# Antibody replacements against a Spirurina calponin-homology domain

The target was a calponin-homology (CH) domain-containing protein from Spirurina.

Target sequence: MSDGITLIQIVETLQKEKCVGRIYRTKPNEIQKIMNVQLALDALKTDGVRLINIGAHDIVEGNLKLILGLVWCIIQRYQIDSQTKLPAKKLLMYWLQVRLYN

Starting antibody Fv, numbered sequentially along each chain: VH: QVQLQESGPGLVKPSETLSLTCTVSGYSISGGYEWGWIRQPPGKGLEWIGSILLFGYTPYNPSLKTRVTISVDTSKNQFSLKLSSVTAADTAVYYCARSDVDDDEEGFRFLHGFQIWGQGTMVTVSS VL: QSALTQPPSASGSPGQSVTISCTGTSSDVRGLKYVSWYQQHPGKAPKLMIYEVSKRPSGVPDRFSGSKSGNTASLTVSGLQAEDEADYYCSSDAKKNTDVFGGGTKLTVL

Here is the predicted structure of the unmutated complex.
Amino acid sequence: MSDGITLIQIVETLQKEKCVGRIYRTKPNEIQKIMNVQLALDALKTDGVRLINIGAHDIVEGNLKLILGLVWCIIQRYQIDSQTKLPAKKLLMYWLQVRLYN
Amino acid sequence: QVQLQESGPGLVKPSETLSLTCTVSGYSISGGYEWGWIRQPPGKGLEWIGSILLFGYTPYNPSLKTRVTISVDTSKNQFSLKLSSVTAADTAVYYCARSDVDDDEEGFRFLHGFQIWGQGTMVTVSS
Amino acid sequence: QSALTQPPSASGSPGQSVTISCTGTSSDVRGLKYVSWYQQHPGKAPKLMIYEVSKRPSGVPDRFSGSKSGNTASLTVSGLQAEDEADYYCSSDAKKNTDVFGGGTKLTVL
Repeated sequence: MSDGITLIQIVETLQKEKCVGRIYRTKPNEIQKIMNVQLALDALKTDGVRLINIGAHDIVEGNLKLILGLVWCIIQRYQIDSQTKLPAKKLLMYWLQVRLYN
Repeated sequence: QVQLQESGPGLVKPSETLSLTCTVSGYSISGGYEWGWIRQPPGKGLEWIGSILLFGYTPYNPSLKTRVTISVDTSKNQFSLKLSSVTAADTAVYYCARSDVDDDEEGFRFLHGFQIWGQGTMVTVSS
Repeated sequence: QSALTQPPSASGSPGQSVTISCTGTSSDVRGLKYVSWYQQHPGKAPKLMIYEVSKRPSGVPDRFSGSKSGNTASLTVSGLQAEDEADYYCSSDAKKNTDVFGGGTKLTVL
């Protein structure tokens, strides 16, 4: 869950295109997890999501305030609300629920 | 222009529930990141009680967790604190506060600190 | 007992610099990555002076500065003025997504 792969899936689904870069899928170490998350954050920044103090390491280590900030920015950029039926919404809410448990 | 104001009884009997409300004006509570309760016993330091975050997540101070409930009422733009089974040790000034974002031209920045505070309300636990 | 330790008092003369320390006494404080500092005058609510170790909110003068080395964060007040006499608290996020405050430091301007 902290490996960044689910976050990449969320972003690819929202943007309807593959993220550019190497994805470390098999038992990534801590650096590789950070690189995976950074790939997703870079794709979001390129698509107009302004993330100043939300770093990949914050997401990997489970900083909840910054994780919630990231989800907030995604929701605002892609206009996700209670009526939204996108597959990305379900995956985003699942990803968030896993983070809330530790 | 964002303002927070605490309200509730200033005197609570031991073993009862302390109940406070924070009224938010100038900003929608649904738009905020973290809404917190902090207390300060007379002559002592600040103690974080807990917060309510986006999507209803409520982290609490471990030493108080079994007695604390923080909730939000979006229709009244308020969030509330309930602290059960109070004793004299719960006598304090209670503050509500918001952890804000810096809305500069470079974009979103979460401050990692409480920037907007209420004036505080004294609550005394006494027979 | 707080996981953040501050000296109970500090003092300096007008125009001098004073540094207040905040030491993490537990691994629970995430290496002080996100330390805040608050100023509190008697009878008033705290005011955020420093966030994210070294950054100032709008309206806080640059004579208030923050830094970190190892498990110790520092607030430095340069060009000390009479109105800087107050209590100062550090704060940090902690494990399990909680917050902690230091015990506070009373700064006296001589």

All structures and binding outcomes were predicted from modelled complexes, not measured.

## The heavy-chain CDR1 and light-chain contacts

The first mutant was heavy-chain Y33W + light-chain E52W + light-chain N97G. Y33 and N97 had hydrogen-bonded to the backbone of target G69 and L64, respectively, and E52 to target N53. Computationally, the mutant bound better than the starting design and became the incumbent. W52 packed against N53, while W33 and G97 only grazed the target. The original hydrogen bonds thus seemed dispensable, although the contacts did not clearly explain the gain.

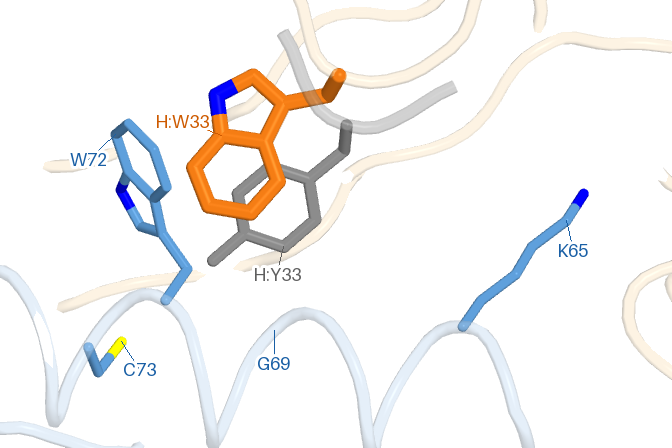
Heavy-chain Y33W beside target K65, G69, W72 and C73, with the old side chain gray, the new one orange and the target blue. These views use one predicted model apiece and draw its polar contacts as dashes; the text goes by what most predictions agree on, which may be fewer bonds.

## The hydrophobic patch and target K65

Heavy-chain F55Y + light-chain D93V + light-chain D99N came next. F55 had rested on target L68, V71, W72, I75 and L96, D93 had hydrogen-bonded to target N63, and D99 had formed a salt bridge with target K65. The predicted effect on binding was strongly unfavorable. No reliable complex emerged; a hydroxyl in a nonpolar patch and the loss of both carboxylates were plausible causes.

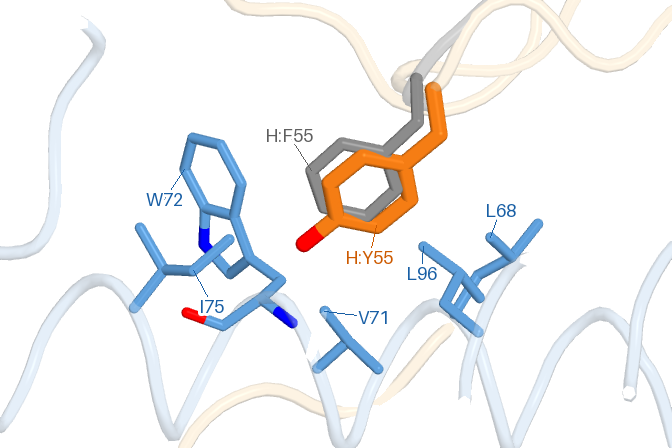
Heavy-chain F55Y, overlaid on the earlier pose, near target L68, V71, W72, I75 and L96.

Heavy-chain E34N + heavy-chain F110Y + light-chain D99E changed two salt-bridge partners of target K65, along with F110, whose backbone bonded to target N53. With these introduced, the predicted verdict was severe impairment. The binder could not be placed with confidence. Since E99 kept its charge, side-chain reach may have mattered, but the other replacements could equally have been responsible.

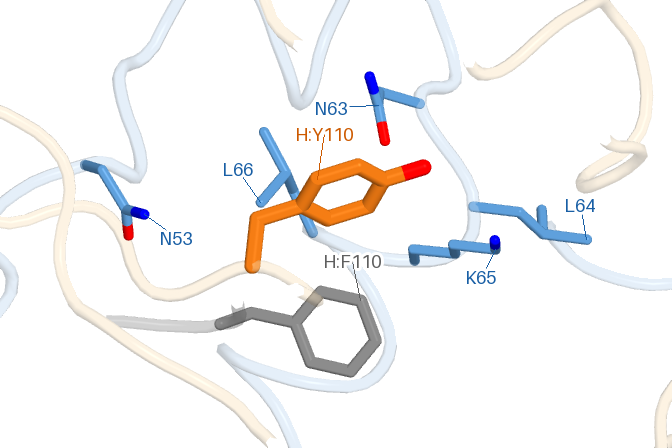
Heavy-chain F110Y, overlaid on the earlier pose, near target N53, K65 and L66.

Heavy-chain F55V + heavy-chain G107V + light-chain D93L altered the phenylalanine on the hydrophobic patch, a glycine skimming target R50 and I52, and the partner of target N63. In the model, this mutant bound far less favorably than the incumbent. Its position was unresolved. Valine may have underfilled the patch or restricted the loop at 107, and leucine could not hydrogen-bond as D93 had.

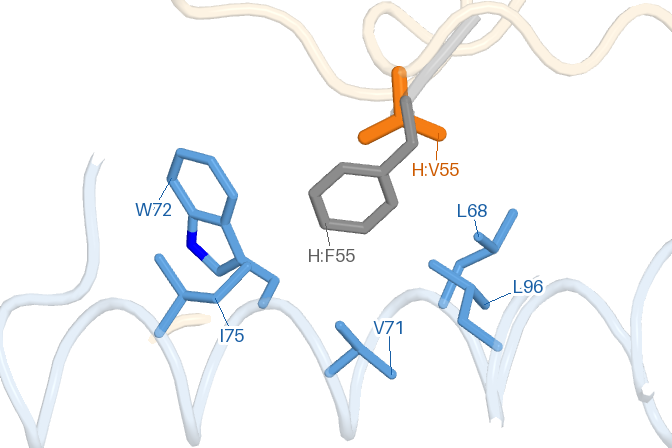
Heavy-chain F55V, overlaid on the earlier pose, near target L68, V71, W72 and I75.

In heavy-chain L53V + heavy-chain D103N + light-chain G97P, the outgoing L53 had packed against target K65 and L68, D103 had paired with target R50, and G97 had brushed target L64 and K65. The computed effect was highly unfavorable. Without a dependable structure, shorter reach, lost charge and a stiffened backbone all remained possible explanations.

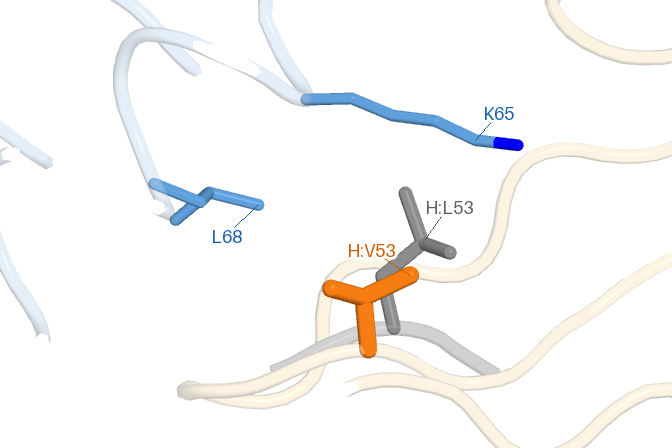
Heavy-chain L53V beside target K65 and L68.

Heavy-chain F55L + heavy-chain R109K + light-chain D93V revisited the hydrophobic patch and the bond to target N63, and replaced an arginine lying against target I52 and N53. The predicted verdict was impairment. The arrangement was again uncertain. L55 stayed nonpolar and K109 stayed positive, so either shape mattered or the loss of D93 dominated.

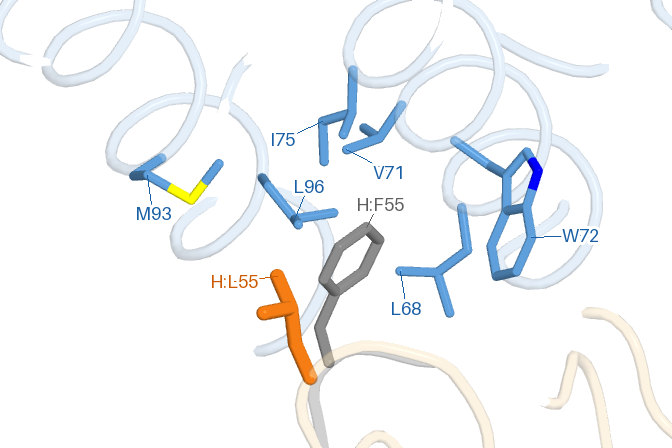
Heavy-chain F55L near target L68, V71, W72, I75 and L96.

Heavy-chain F110M + light-chain D99K changed the residue backbone-bonded to target N53 and an acidic partner of target K65. Modelled binding compared very poorly with the incumbent's. No trustworthy pose was obtained. Repulsion between the lysines was a likely contributor, though the lost aromatic ring could not be excluded.

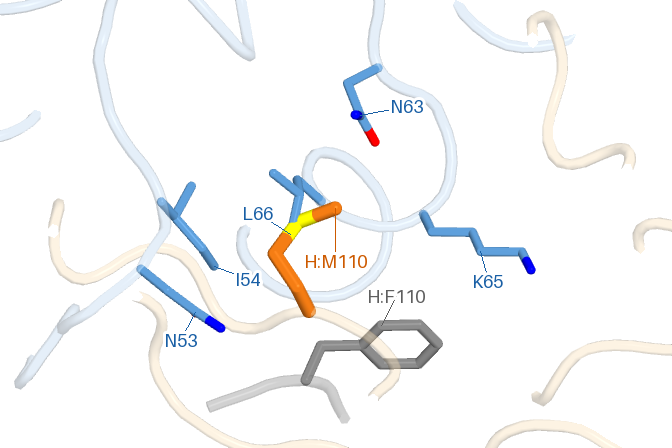
Heavy-chain F110M, overlaid on the earlier pose, near target N53, I54, K65 and L66.

## The target surface from R50 to L66

Heavy-chain E106I + light-chain R30F replaced a glutamate that only brushed target R50 and I52 and an arginine that had no persistent contact in the incumbent. The predicted effect was strongly favorable, and this mutant became the incumbent. The I106 backbone hydrogen-bonded to R50, F30 lay across target E61, G62 and N63, and light-chain D93 gained packing against target K65. Trading underused charges for nonpolar side chains probably helped, with the ring suiting the surface left open by a glycine.

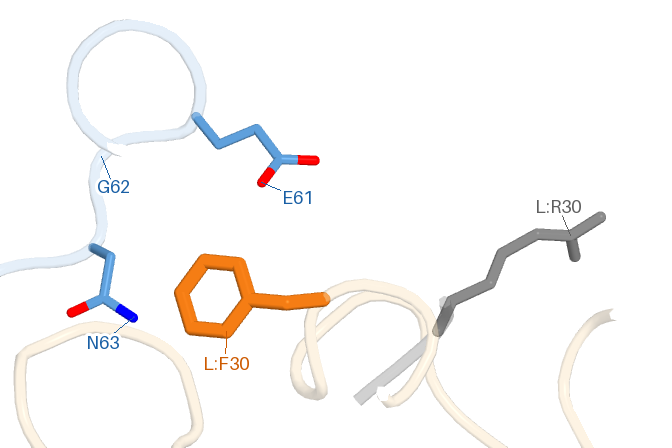
Light-chain R30F beside target E61, G62 and N63, with the earlier binder overlaid on the mutant's pose.

Light-chain Y34T + light-chain D93S followed. Y34 had hydrogen-bonded to target D58 and packed against D58, N63 and L66, while D93 had engaged target N63 and formed a salt bridge with K65. The computed verdict was marked impairment. T34 made no lasting contact and S93 only grazed K65, suggesting that a small hydroxyl side chain could replace neither the ring's reach nor the charge.

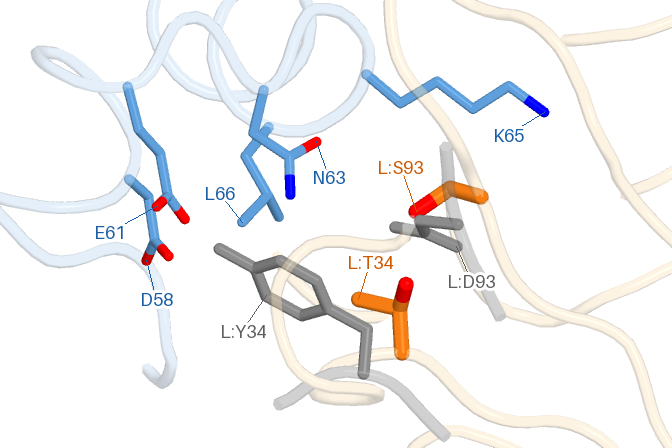
Light-chain Y34T + D93S near target D58, N63, K65 and L66.

Heavy-chain Y57R + light-chain W52E exchanged a tyrosine packed on target L64, L68 and L100 and a tryptophan packed on target N53. Computationally, the mutant bound comparably to the incumbent, which was retained. R57 still touched L68 and L100, presumably through its aliphatic stem, and E52 hydrogen-bonded to N53. Both positions appeared tolerant, unless opposing effects had cancelled.

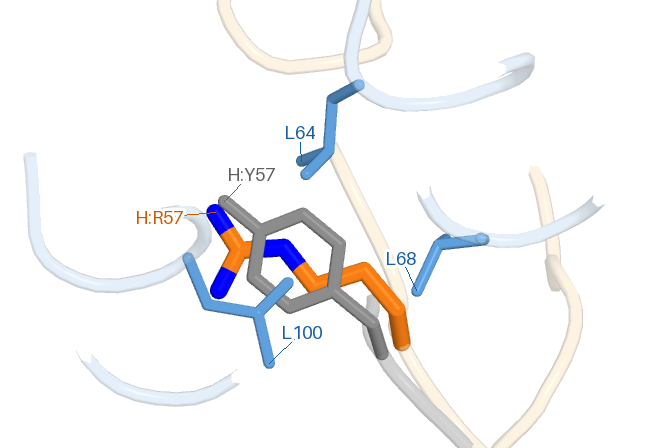
Heavy-chain Y57R beside target L64, L68 and L100.

Heavy-chain I106E + light-chain G97N restored two starting residues. I106 had been backbone-bonded to target R50, and G97 had lightly touched target L64 and K65. The predicted effect was very unfavorable. No credible complex formed, which suggested that at least one of the earlier replacements at these sites mattered.

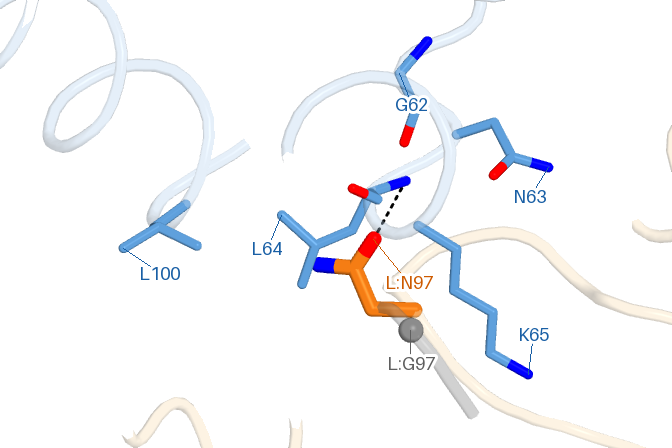
Light-chain G97N near target N63, L64 and K65.

Heavy-chain L54N + light-chain Y34H + light-chain K95N removed a leucine on target L68 and W72, the tyrosine bonded to target D58, and a lysine skimming target E61. The modelled verdict was severe impairment. The pose was indeterminate; asparagine may have been too polar for the hydrophobic patch, or histidine too short to reach D58.

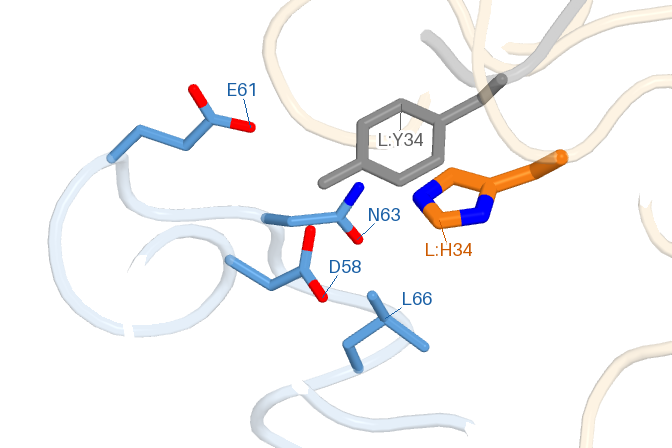
Light-chain Y34H near target D58, E61, N63 and L66.

Heavy-chain I106T + light-chain Y34L again altered the partners of target R50 and D58. The mutant was computed to bind much less well than the incumbent. The binder shifted, T106 only brushed target R50 and I52, and L34 retained target L66 alone. Leucine apparently supplied some of tyrosine's packing but none of its hydrogen bonding, and polarity at 106 may have added to the cost.

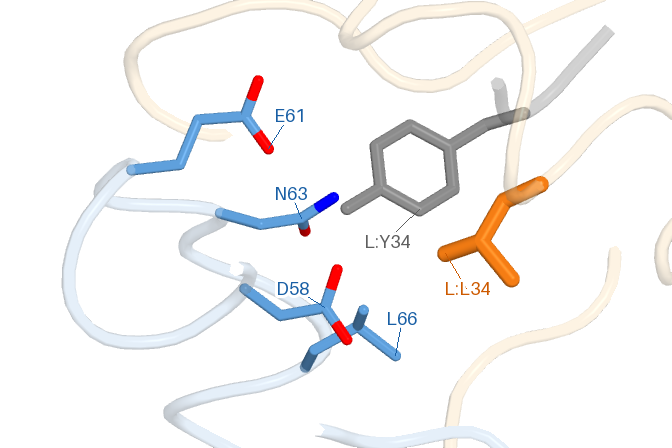
Light-chain Y34L near target D58, N63 and L66.

## The heavy-chain CDR2 and its surroundings

Heavy-chain L54F + F55W + G107I enlarged two residues sharing target L68 and W72, as well as the glycine beside target R50 and I52. The expected effect on binding was strongly unfavorable. No convincing placement was found. Crowding was plausible, although its source could not be isolated.

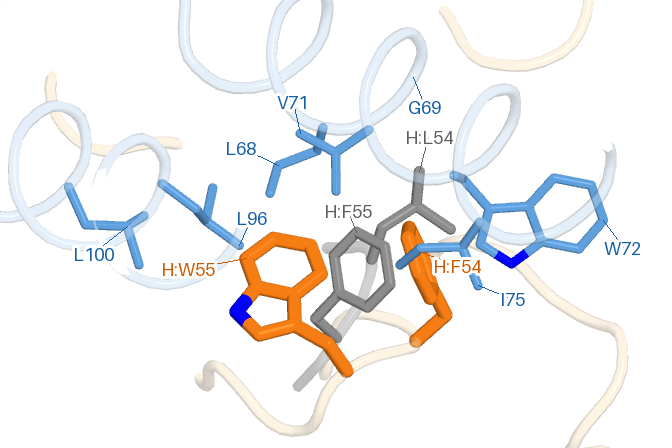
Heavy-chain L54F + F55W near target L68, V71, W72 and I75.

Light-chain Y34D + light-chain D99S replaced the tyrosine bonded to target D58 and an aspartate paired with target K65. The verdict, as predicted, was impairment. D34 lost steady contact and S99 offered K65 only a hydrogen bond, while light-chain K33 lost its salt bridge to target E61 and light-chain D93 its bond to target N63. A short acid probably suited the acidic D58 region poorly.

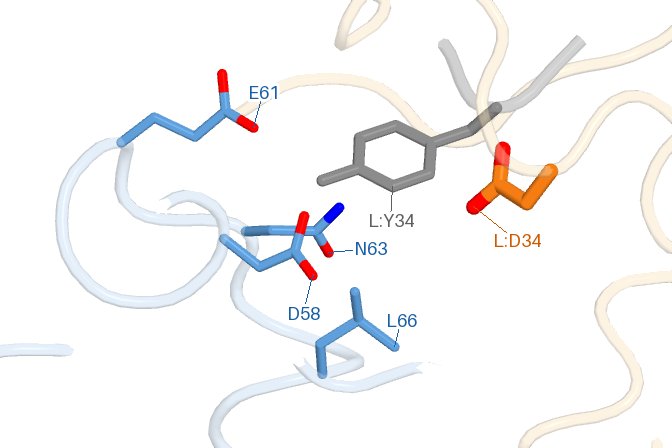
Light-chain Y34D near target D58, E61, N63 and L66.

Heavy-chain F55I + light-chain W52H changed the ring covering target L68, V71, W72 and I75 and the ring against target N53. Computed binding was far poorer than the incumbent's. I55 reached only V71, H52 scarcely met N53, and heavy-chain L54 lost target L68. Because glutamate had seemed acceptable at 52, reduced coverage of the hydrophobic patch was the likelier cause.

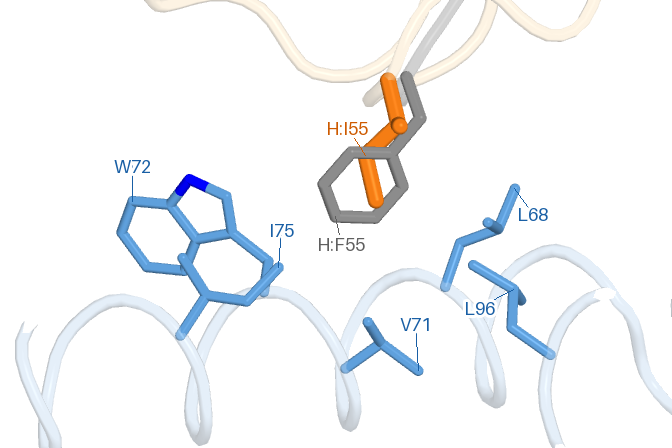
Heavy-chain F55I near target L68, V71, W72 and I75.

## The contacts at target K65 and I52

Heavy-chain E34Q + I106V replaced a glutamate salt-bridged to target K65 and the isoleucine backbone-bonded to target R50. The predicted effect was favorable, and the mutant became the incumbent. Q34 hydrogen-bonded to K65 and V106 packed against target I52, while heavy-chain F108 and F110 gained target C73 and I54, respectively. With light-chain D93 and D99 still paired to K65, a neutral partner at 34 apparently sufficed, and valine may have seated the loop better.

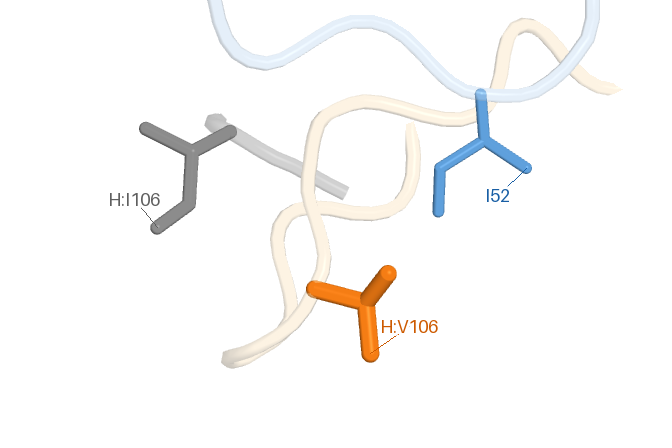
Heavy-chain I106V beside target I52, with the earlier binder overlaid on the mutant's pose.

## The requirements of the interface

This last mutant was the best overall, with a confidently modelled interface and far better predicted binding than the start. It carried heavy-chain Y33W + E34Q + E106V and light-chain R30F + E52W + N97G.

Final sequence: VH: QVQLQESGPGLVKPSETLSLTCTVSGYSISGGWQWGWIRQPPGKGLEWIGSILLFGYTPYNPSLKTRVTISVDTSKNQFSLKLSSVTAADTAVYYCARSDVDDDEVGFRFLHGFQIWGQGTMVTVSS VL: QSALTQPPSASGSPGQSVTISCTGTSSDVFGLKYVSWYQQHPGKAPKLMIYWVSKRPSGVPDRFSGSKSGNTASLTVSGLQAEDEADYYCSSDAKKGTDVFGGGTKLTVL

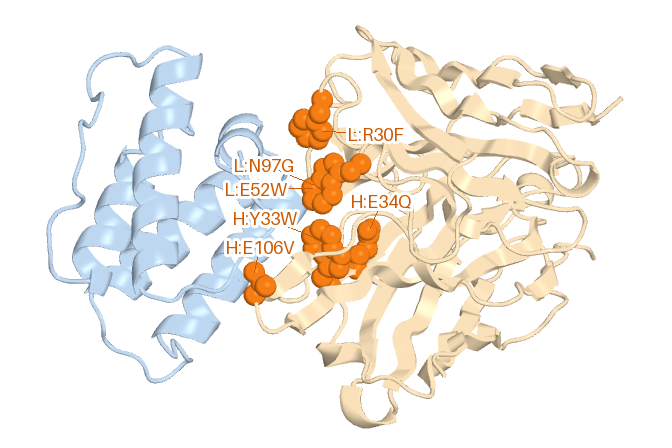
The final complex, with the target pale blue, the binder pale orange and side chains differing from the start as orange spheres.

Because replacements always came in groups, each positional preference remained an inference. On the helical patch of target L68, V71, W72 and I75, the predictions favored heavy-chain F55 supported by L53 and L54. Along target R50 to I54, they favored backbone hydrogen bonds from the heavy-chain CDR3, its D103 opposite R50, a branched nonpolar residue at 106, and F108 and F110 reaching target W72 and C73.

On the polar side, the models favored light-chain Y34 against target D58 and an aromatic ring at light-chain 30 over target E61 to N63. Target K65 was best served by light-chain D93 and D99, with heavy-chain Q34 as a neutral partner. Heavy-chain 57 and light-chain 52 appeared to leave some freedom.

The predictions argued against resizing heavy-chain F55, shortening light-chain Y34, altering either light-chain aspartate at target K65, making heavy-chain 106 polar, or giving up the glycines at heavy-chain 107 and light-chain 97.